Engineer: The target is the import inner membrane translocase subunit Tim44 from a Nitrospirota bacterium, possibly just one domain: MDIFFRIQAAWMNRDLSSLTPLLSDEMKTIFQADIDTHKREKKINRIENIAVRTVEITEAWQESGQDLITARFYANLLDYTVDDSTGEVITGSKTEPVKFEEYWTFTRPVGNNLWKLSAITQG

The starting design is a 78-residue minibinder: LDEREALYGIFAENLKYKGELEIIFLDGSRFFVEYEDNILIIYEIDEDGEEYKAAEEEVPPPNLKETLEEIFKELLSR

Predicted complex (target, then binder):
């Protein structure tokens, strides 16, 4: 299951309901707080034309009964924010791609368990 | 190295969509992967930036994730 693209789609829809099994409890709390802020400010962030160029595995370890992997995603994409009510672009560009670099940490209980996204850090 | 099932799904979907991807593993080993017309080609990139074909297979899209896992499990165990 491609968790990366599903998270981006849910972010744009400001609705985590389809992602609940794919996120750690901590990550759910963080995403929900950010979504609530966007709803209060009447903004929608749109992320389009995602072209992943490189995935680098930067760390893999175990701690406290968990397996953990961190991967760096390097991509090009369109990233812009619109007013919820008017659809007008507030920031960013619909036409000029930007570089995207994030470090995603996935975790699971040690054993044959499903991976969940537990952290995102900016590059 | 631990199993990295979450990442192989991302690799497969991106290859189906874009047809190419660079992958760098924890030990620093670096690969460039191409997928076009059901042909999967994996190049290993050495320290000098030279590419060597490490695998080439015909792989239908539904099998891509599992095939990537199998190939890289073998390439990384060398």
């Amino acid at each position: 299951m491609d968790i990366f693209f599903r998270i981006q789609a849910a972010w744009m829809n400001r609705d985590l309901s389809s992602l609940t099994p794919l996120l750690s409890d901590e990550m759910k709390t963080i995403f929900q707080a950010d979504i609530d802020t966007h709803k209060r400010e009447k903004k929608i962030n749109r992320i389009e034309n995602i072209a992943v160029r490189t995935v680098e595995i930067t760390e893999a370890w175990q701690e406290s009964g968990q397996d953990l992997i961190t991967a760096r995603f390097y991509a090009n994409l369109l990233d812009y924010t619109v007013d919820d009510s008017t659809g007008e672009v507030i920031t960013g560009s619909k036409t000029e791609p930007v570089k995207f670099e994030e470090y995603w940490t996935f975790t699971r209980p040690v054993g044959n368990n499903l991976w969940k996204l537990s952290a995102i850090t900016q590059g | 190295l631990d199993e990295r099932e979450a990442l192989y799904g991302i690799f497969a979907e991106n290859l189906k969509y874009k047809g190419e991807l660079e992958i760098i593993f924890l030990d620093g080993s670096r690969f460039f992967v191409e997928y076009e017309d059901n042909i999967l080609i994996i190049y290993e990139i050495d320290e000098d930036g030279e590419e060597y074909k490490a695998a080439e297979e015909e792989v239908p899209p539904p099998n891509l994730k599992e095939t990537l896992e199998e190939i890289f499990k073998e390439l990384l165990s060398r």

Where do they meet?

Analyst: The binder's first strand pairs with the target backbone at R53, V55 and I57. Its first helix covers a largely hydrophobic target surface that includes F4, V52, F73 and W115. All structures and binding effects here are predicted, not measured.

Engineer: Binder N14, on that helix, touches target V52 and hydrogen-bonds to its backbone. Tighter or looser binding after N14->A?

Analyst: Tighter, by prediction, so this mutant becomes the incumbent. Alanine still touches V52, while binder E13 gains target F5 and binder Y17 gains target N49 and I50. A smaller side chain may let the helix settle closer.

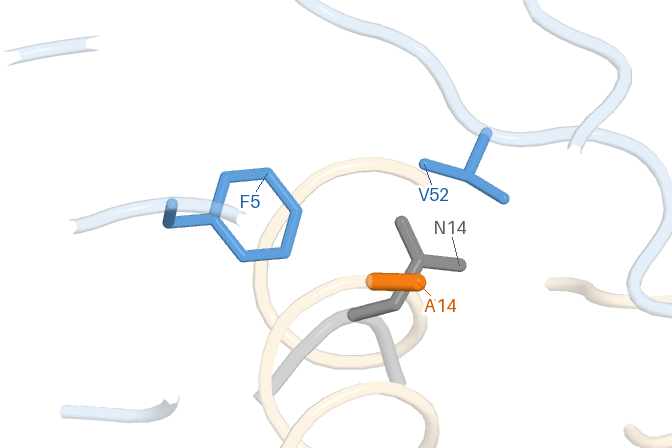
N14->A beside target F5 and V52, with the old side chain gray, the new one orange and target residues blue. Only one of the repeated predictions is pictured each time, with dashes for its possible hydrogen bonds; some don't hold up in repeat predictions, and the text doesn't count them.

Engineer: The binder's own D2, in the opening loop, has no steady partner. What's the effect of D2->N?

Analyst: Neutral, as modelled, and the incumbent stays. Asparagine only grazes target W115, so this charge seems to matter little.

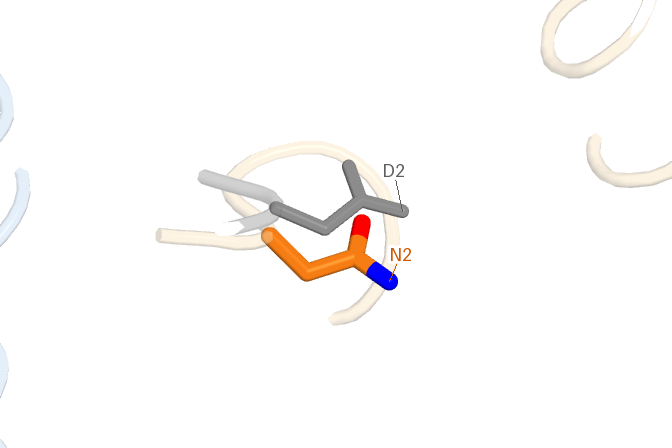
D2->N, with no target residue near enough to draw.

Engineer: Binder P62, in the second helix, also lacks a lasting target contact. Does P62->E reduce affinity?

Analyst: No, predicted affinity stays about level, and proline remains. Glutamate finds no partner either. Binder L1 and E3 lose some target contacts, apparently at little cost.

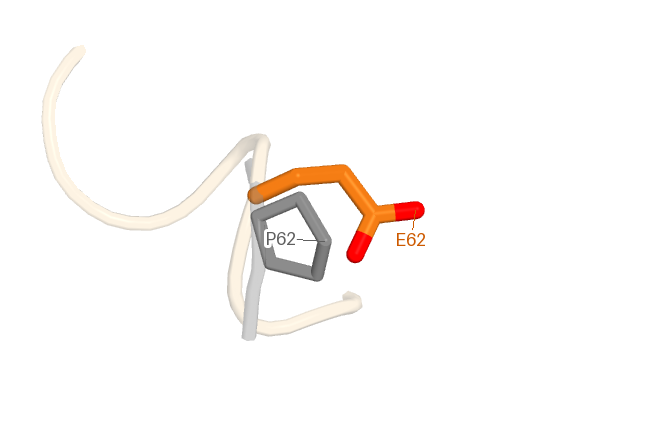
P62->E, with no target residue within drawing range.

Engineer: On the first helix, R4 brushes target I69, A6 rests on target W115, and Y17 covers target N49, I50 and A51. Tighter or looser after R4->L/A6->S/Y17->F?

Analyst: Far looser in the prediction, so none is kept. L4 meets I69 and W115, S6 only skims target D2 and I3, and F17 loses N49. Polar serine may suit the tryptophan surface poorly, but the blame cannot be assigned to one replacement.

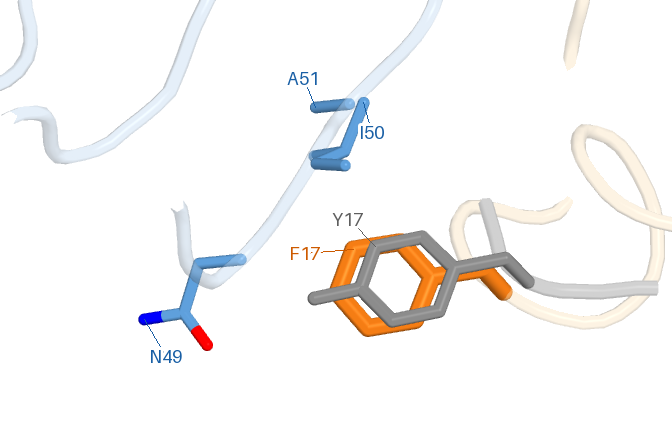
Y17->F beside target N49, I50 and A51.

Engineer: L21, on the binder's pairing strand, lies against target V52 and T54. What's the effect of L21->G?

Analyst: Strongly negative for computed binding, so leucine stays. Glycine gives up both contacts and just brushes target R53. It probably leaves a gap and makes the strand more flexible.

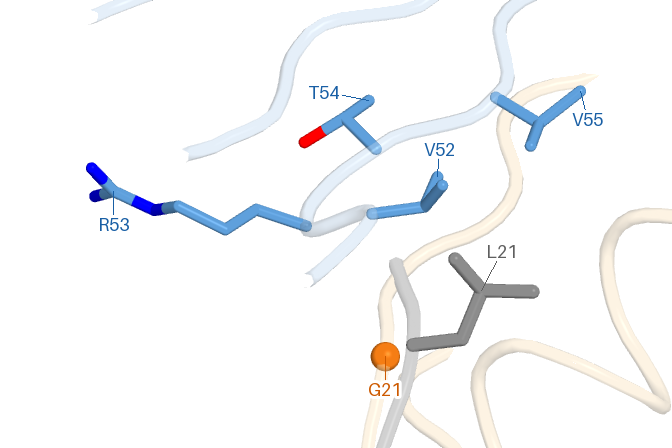
L21->G opposite target V52, R53, T54 and V55.

Engineer: Along that strand, E22 pairs with target R53 and V55 and hydrogen-bonds to T54. Binder I24 pairs with target V55 and I57 and touches E56. Does changing both along with L21, as L21->S/E22->L/I24->Y, reduce affinity?

Analyst: Yes, predicted affinity falls sharply, and the incumbent stands. The mutant cannot be placed reliably on the target, so its contacts are unknown. Together, the original side chains may support the backbone pairing.

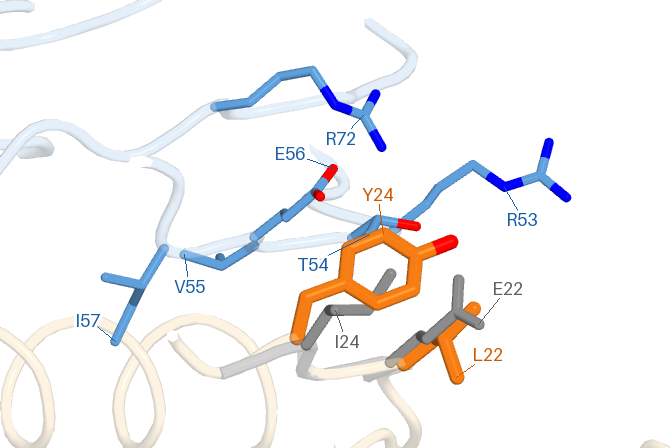
I24->Y and E22->L laid onto the earlier design's pose, beside target R53 through I57 and R72.

Engineer: Binder E5, on the first helix, forms a salt bridge with target R108. Tighter or looser after E5->A?

Analyst: Neither, really, in the model, so E5 remains. Alanine loses the bridge and hardly reaches target W115. Salt bridges often add little when water competes for the charges, which may apply here.

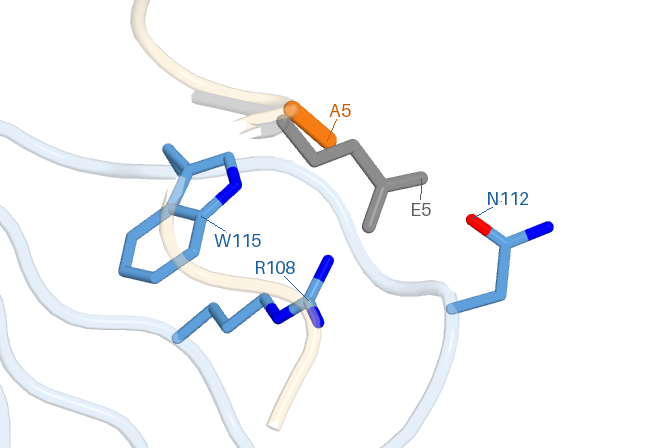
E5->A near target R108, N112 and W115.

Engineer: L1, at the binder's tip, touches target A60, W61 and D67. What's the effect of L1->W?

Analyst: Negative for predicted binding, and it is dropped. Tryptophan retains A60 and D67 but trades W61 for target Q62 and W115. Those contacts don't explain the decline.

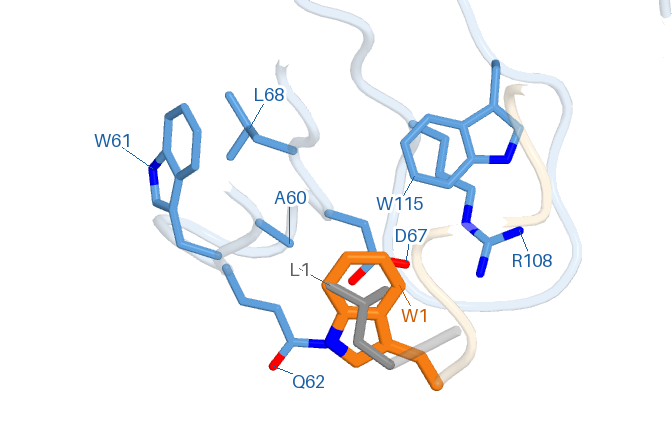
L1->W among target A60, W61, Q62, D67 and W115.

Engineer: Nearby, binder E3 lies against target I57 and I69. Does E3->H reduce affinity?

Analyst: No, computed affinity is about the same, so the incumbent holds. Histidine touches target A60, W61, D67 and I69, while binder L1 loses A60 and W61. One residue seems simply to take over from another.

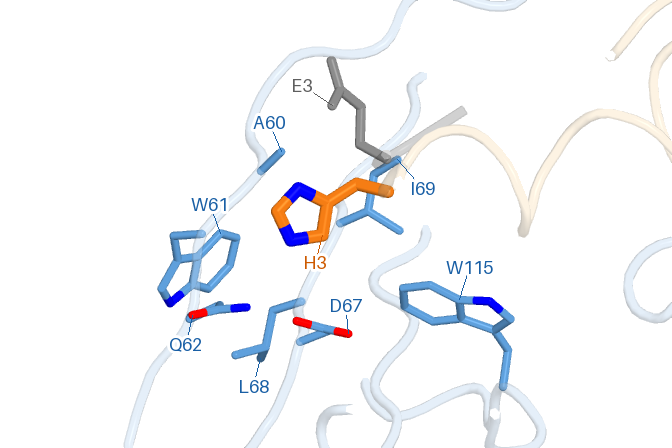
E3->H beside target A60, W61, D67 and I69.

Engineer: Binder Y17 still covers target N49, I50 and A51. Tighter or looser after Y17->R?

Analyst: Tighter, as predicted, and it joins A14 in the incumbent. Arginine lies against target F5 instead. Its flat, charged end may favor the aromatic ring, and could offset the negative charges of binder E13 and target D2, now close together.

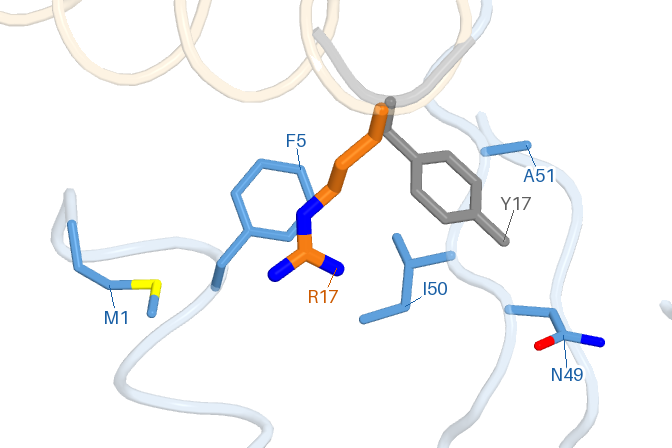
Y17->R with target F5, N49, I50 and A51.

Engineer: Next on the helix, K18 touches target A51. What's the effect of K18->N?

Analyst: Neutral in the prediction, so lysine stays. Asparagine keeps the A51 contact, and binder E20 gains a salt bridge to target R53 without evident benefit.

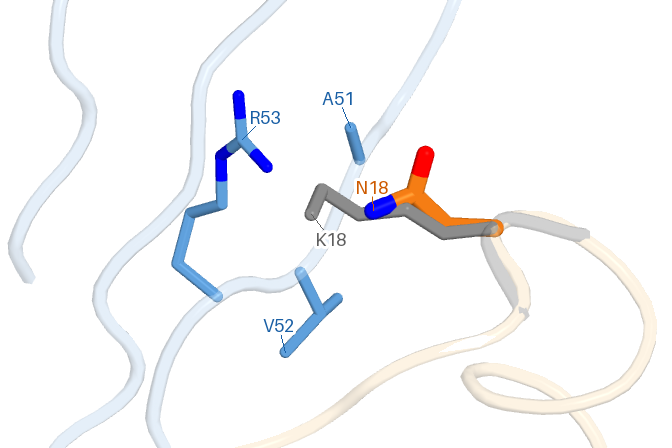
K18->N beside target A51, V52 and R53.

Engineer: Binder A6 rests on target W115. Does A6->L reduce affinity?

Analyst: No, it leaves modelled affinity about as is, and the incumbent is unchanged. Leucine reaches target I69 and F106 as well as W115. The hydrophobic patch appears to have room, though filling it brings no clear gain.

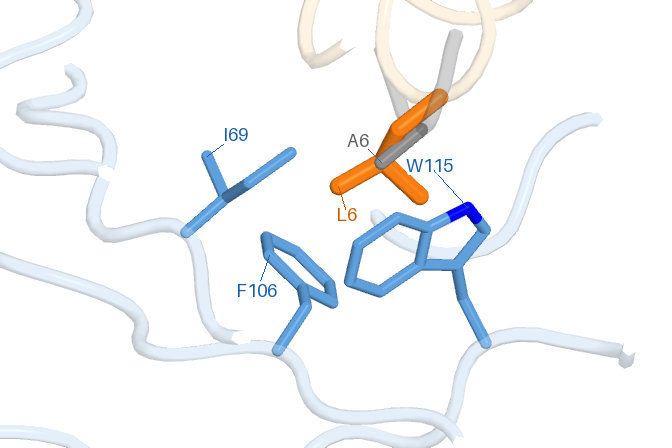
A6->L with target I69, F106 and W115.

Engineer: Binder F11, midway along the helix, sits against target V55. Tighter or looser after F11->E?

Analyst: Much looser, by prediction, so phenylalanine stays. No dependable bound arrangement emerges. Burying a charge against valine, in place of a hydrophobic ring, is probably costly.

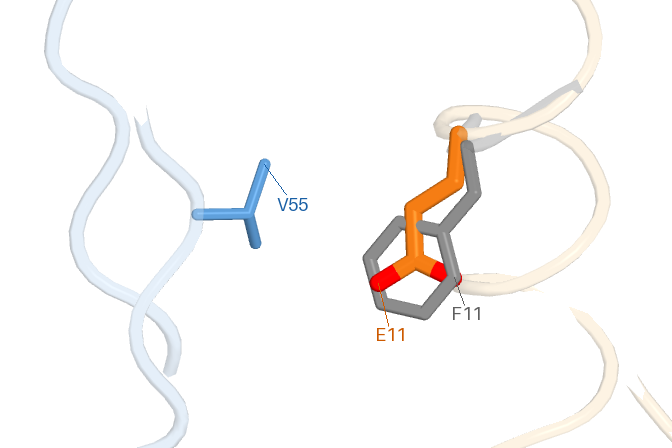
F11->E laid onto the earlier design's pose, beside target V55.

Engineer: Binder G9, in the same helix, grazes target D2. What's the effect of G9->K?

Analyst: Negative for computed binding, and it isn't kept. Lysine also only grazes that aspartate, forming no salt bridge despite its opposite charge. The contacts leave the loss unexplained.

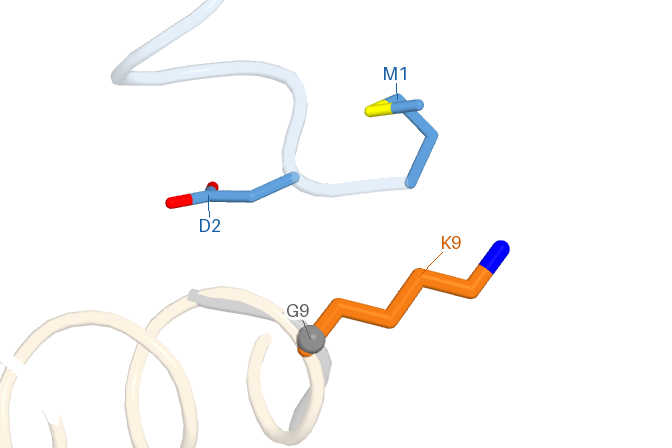
G9->K near target M1 and D2.

Engineer: Binder R17 lies against target F5. Does R17->L reduce affinity?

Analyst: Yes, it reduces predicted affinity, so arginine remains. Leucine still touches F5. Since tyrosine also trails arginine, charge or reach may matter more here than hydrophobic bulk.

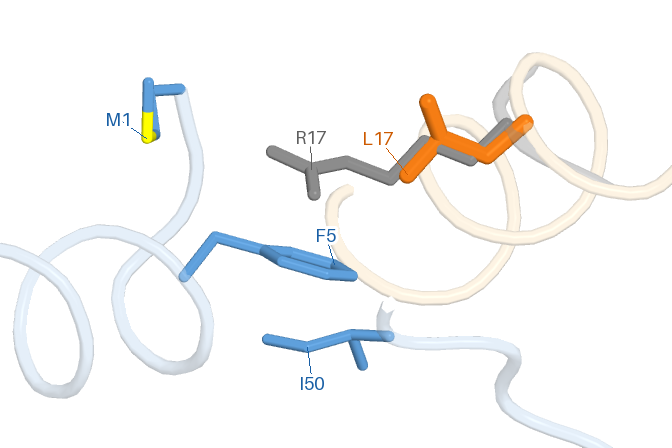
R17->L beside target M1, F5 and I50.

Engineer: Binder R4 skims target I57 and I69, A6 touches target W115, and G9 brushes target D2. Tighter or looser after R4->D/A6->L/G9->P?

Analyst: Tighter, as modelled, making this mutant the incumbent. D4 has no steady partner, L6 spans target I69, F106 and W115, and P9 rests on target D2. Binder E3, E5 and L7 lose their contacts with target A60, R108 and A71, respectively. A6->L alone is neutral, so the gain presumably needs at least one of the others. Aspartate may stabilize the helix's start, or proline may adjust how it sits.

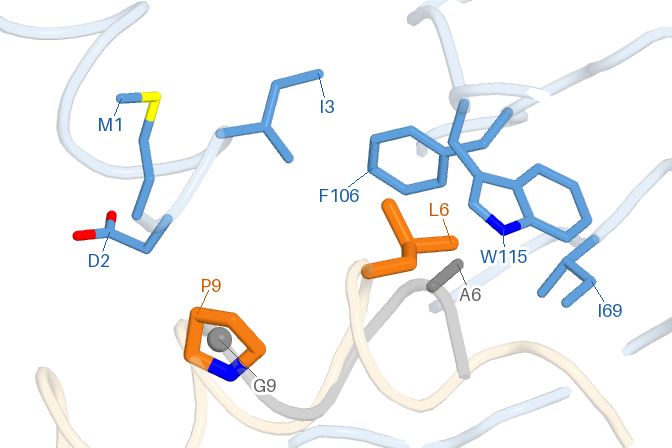
A6->L and G9->P with target D2, I69, F106 and W115.

Engineer: Which design is best overall?

Analyst: The one carrying R4->D/A6->L/G9->P/N14->A/Y17->R, which has a confidently modelled interface and is predicted to bind far better than the start: LDEDELLYPIFAEALKRKGELEIIFLDGSRFFVEYEDNILIIYEIDEDGEEYKAAEEEVPPPNLKETLEEIFKELLSR

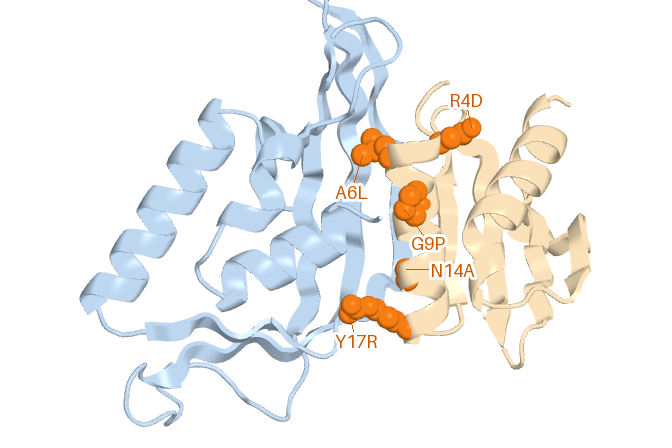
The final complex, with the target pale blue, the binder pale orange and side chains that differ from the start as orange spheres.

Engineer: What does this target want from a binder?

Analyst: The predictions favor a strand whose positions 22 and 24 pair with target R53, V55 and I57, surrounded by hydrophobic side chains. The best supported are binder L21 against target V52 and T54, and binder F11 against target V55. Binder L7, I10 and L26 extend that surface, though no mutant tests them.

On the binder's helix, they favor small alanine at 14 beside target V52, and arginine at 17 against target F5. Binder D4, L6 and P9 are favored as a set. They disfavor glycine at 21, glutamate at 11, lysine at 9, tryptophan at 1, and the combinations L21->S/E22->L/I24->Y and R4->L/A6->S/Y17->F. Extra contacts or salt bridges alone do not reliably improve predicted binding.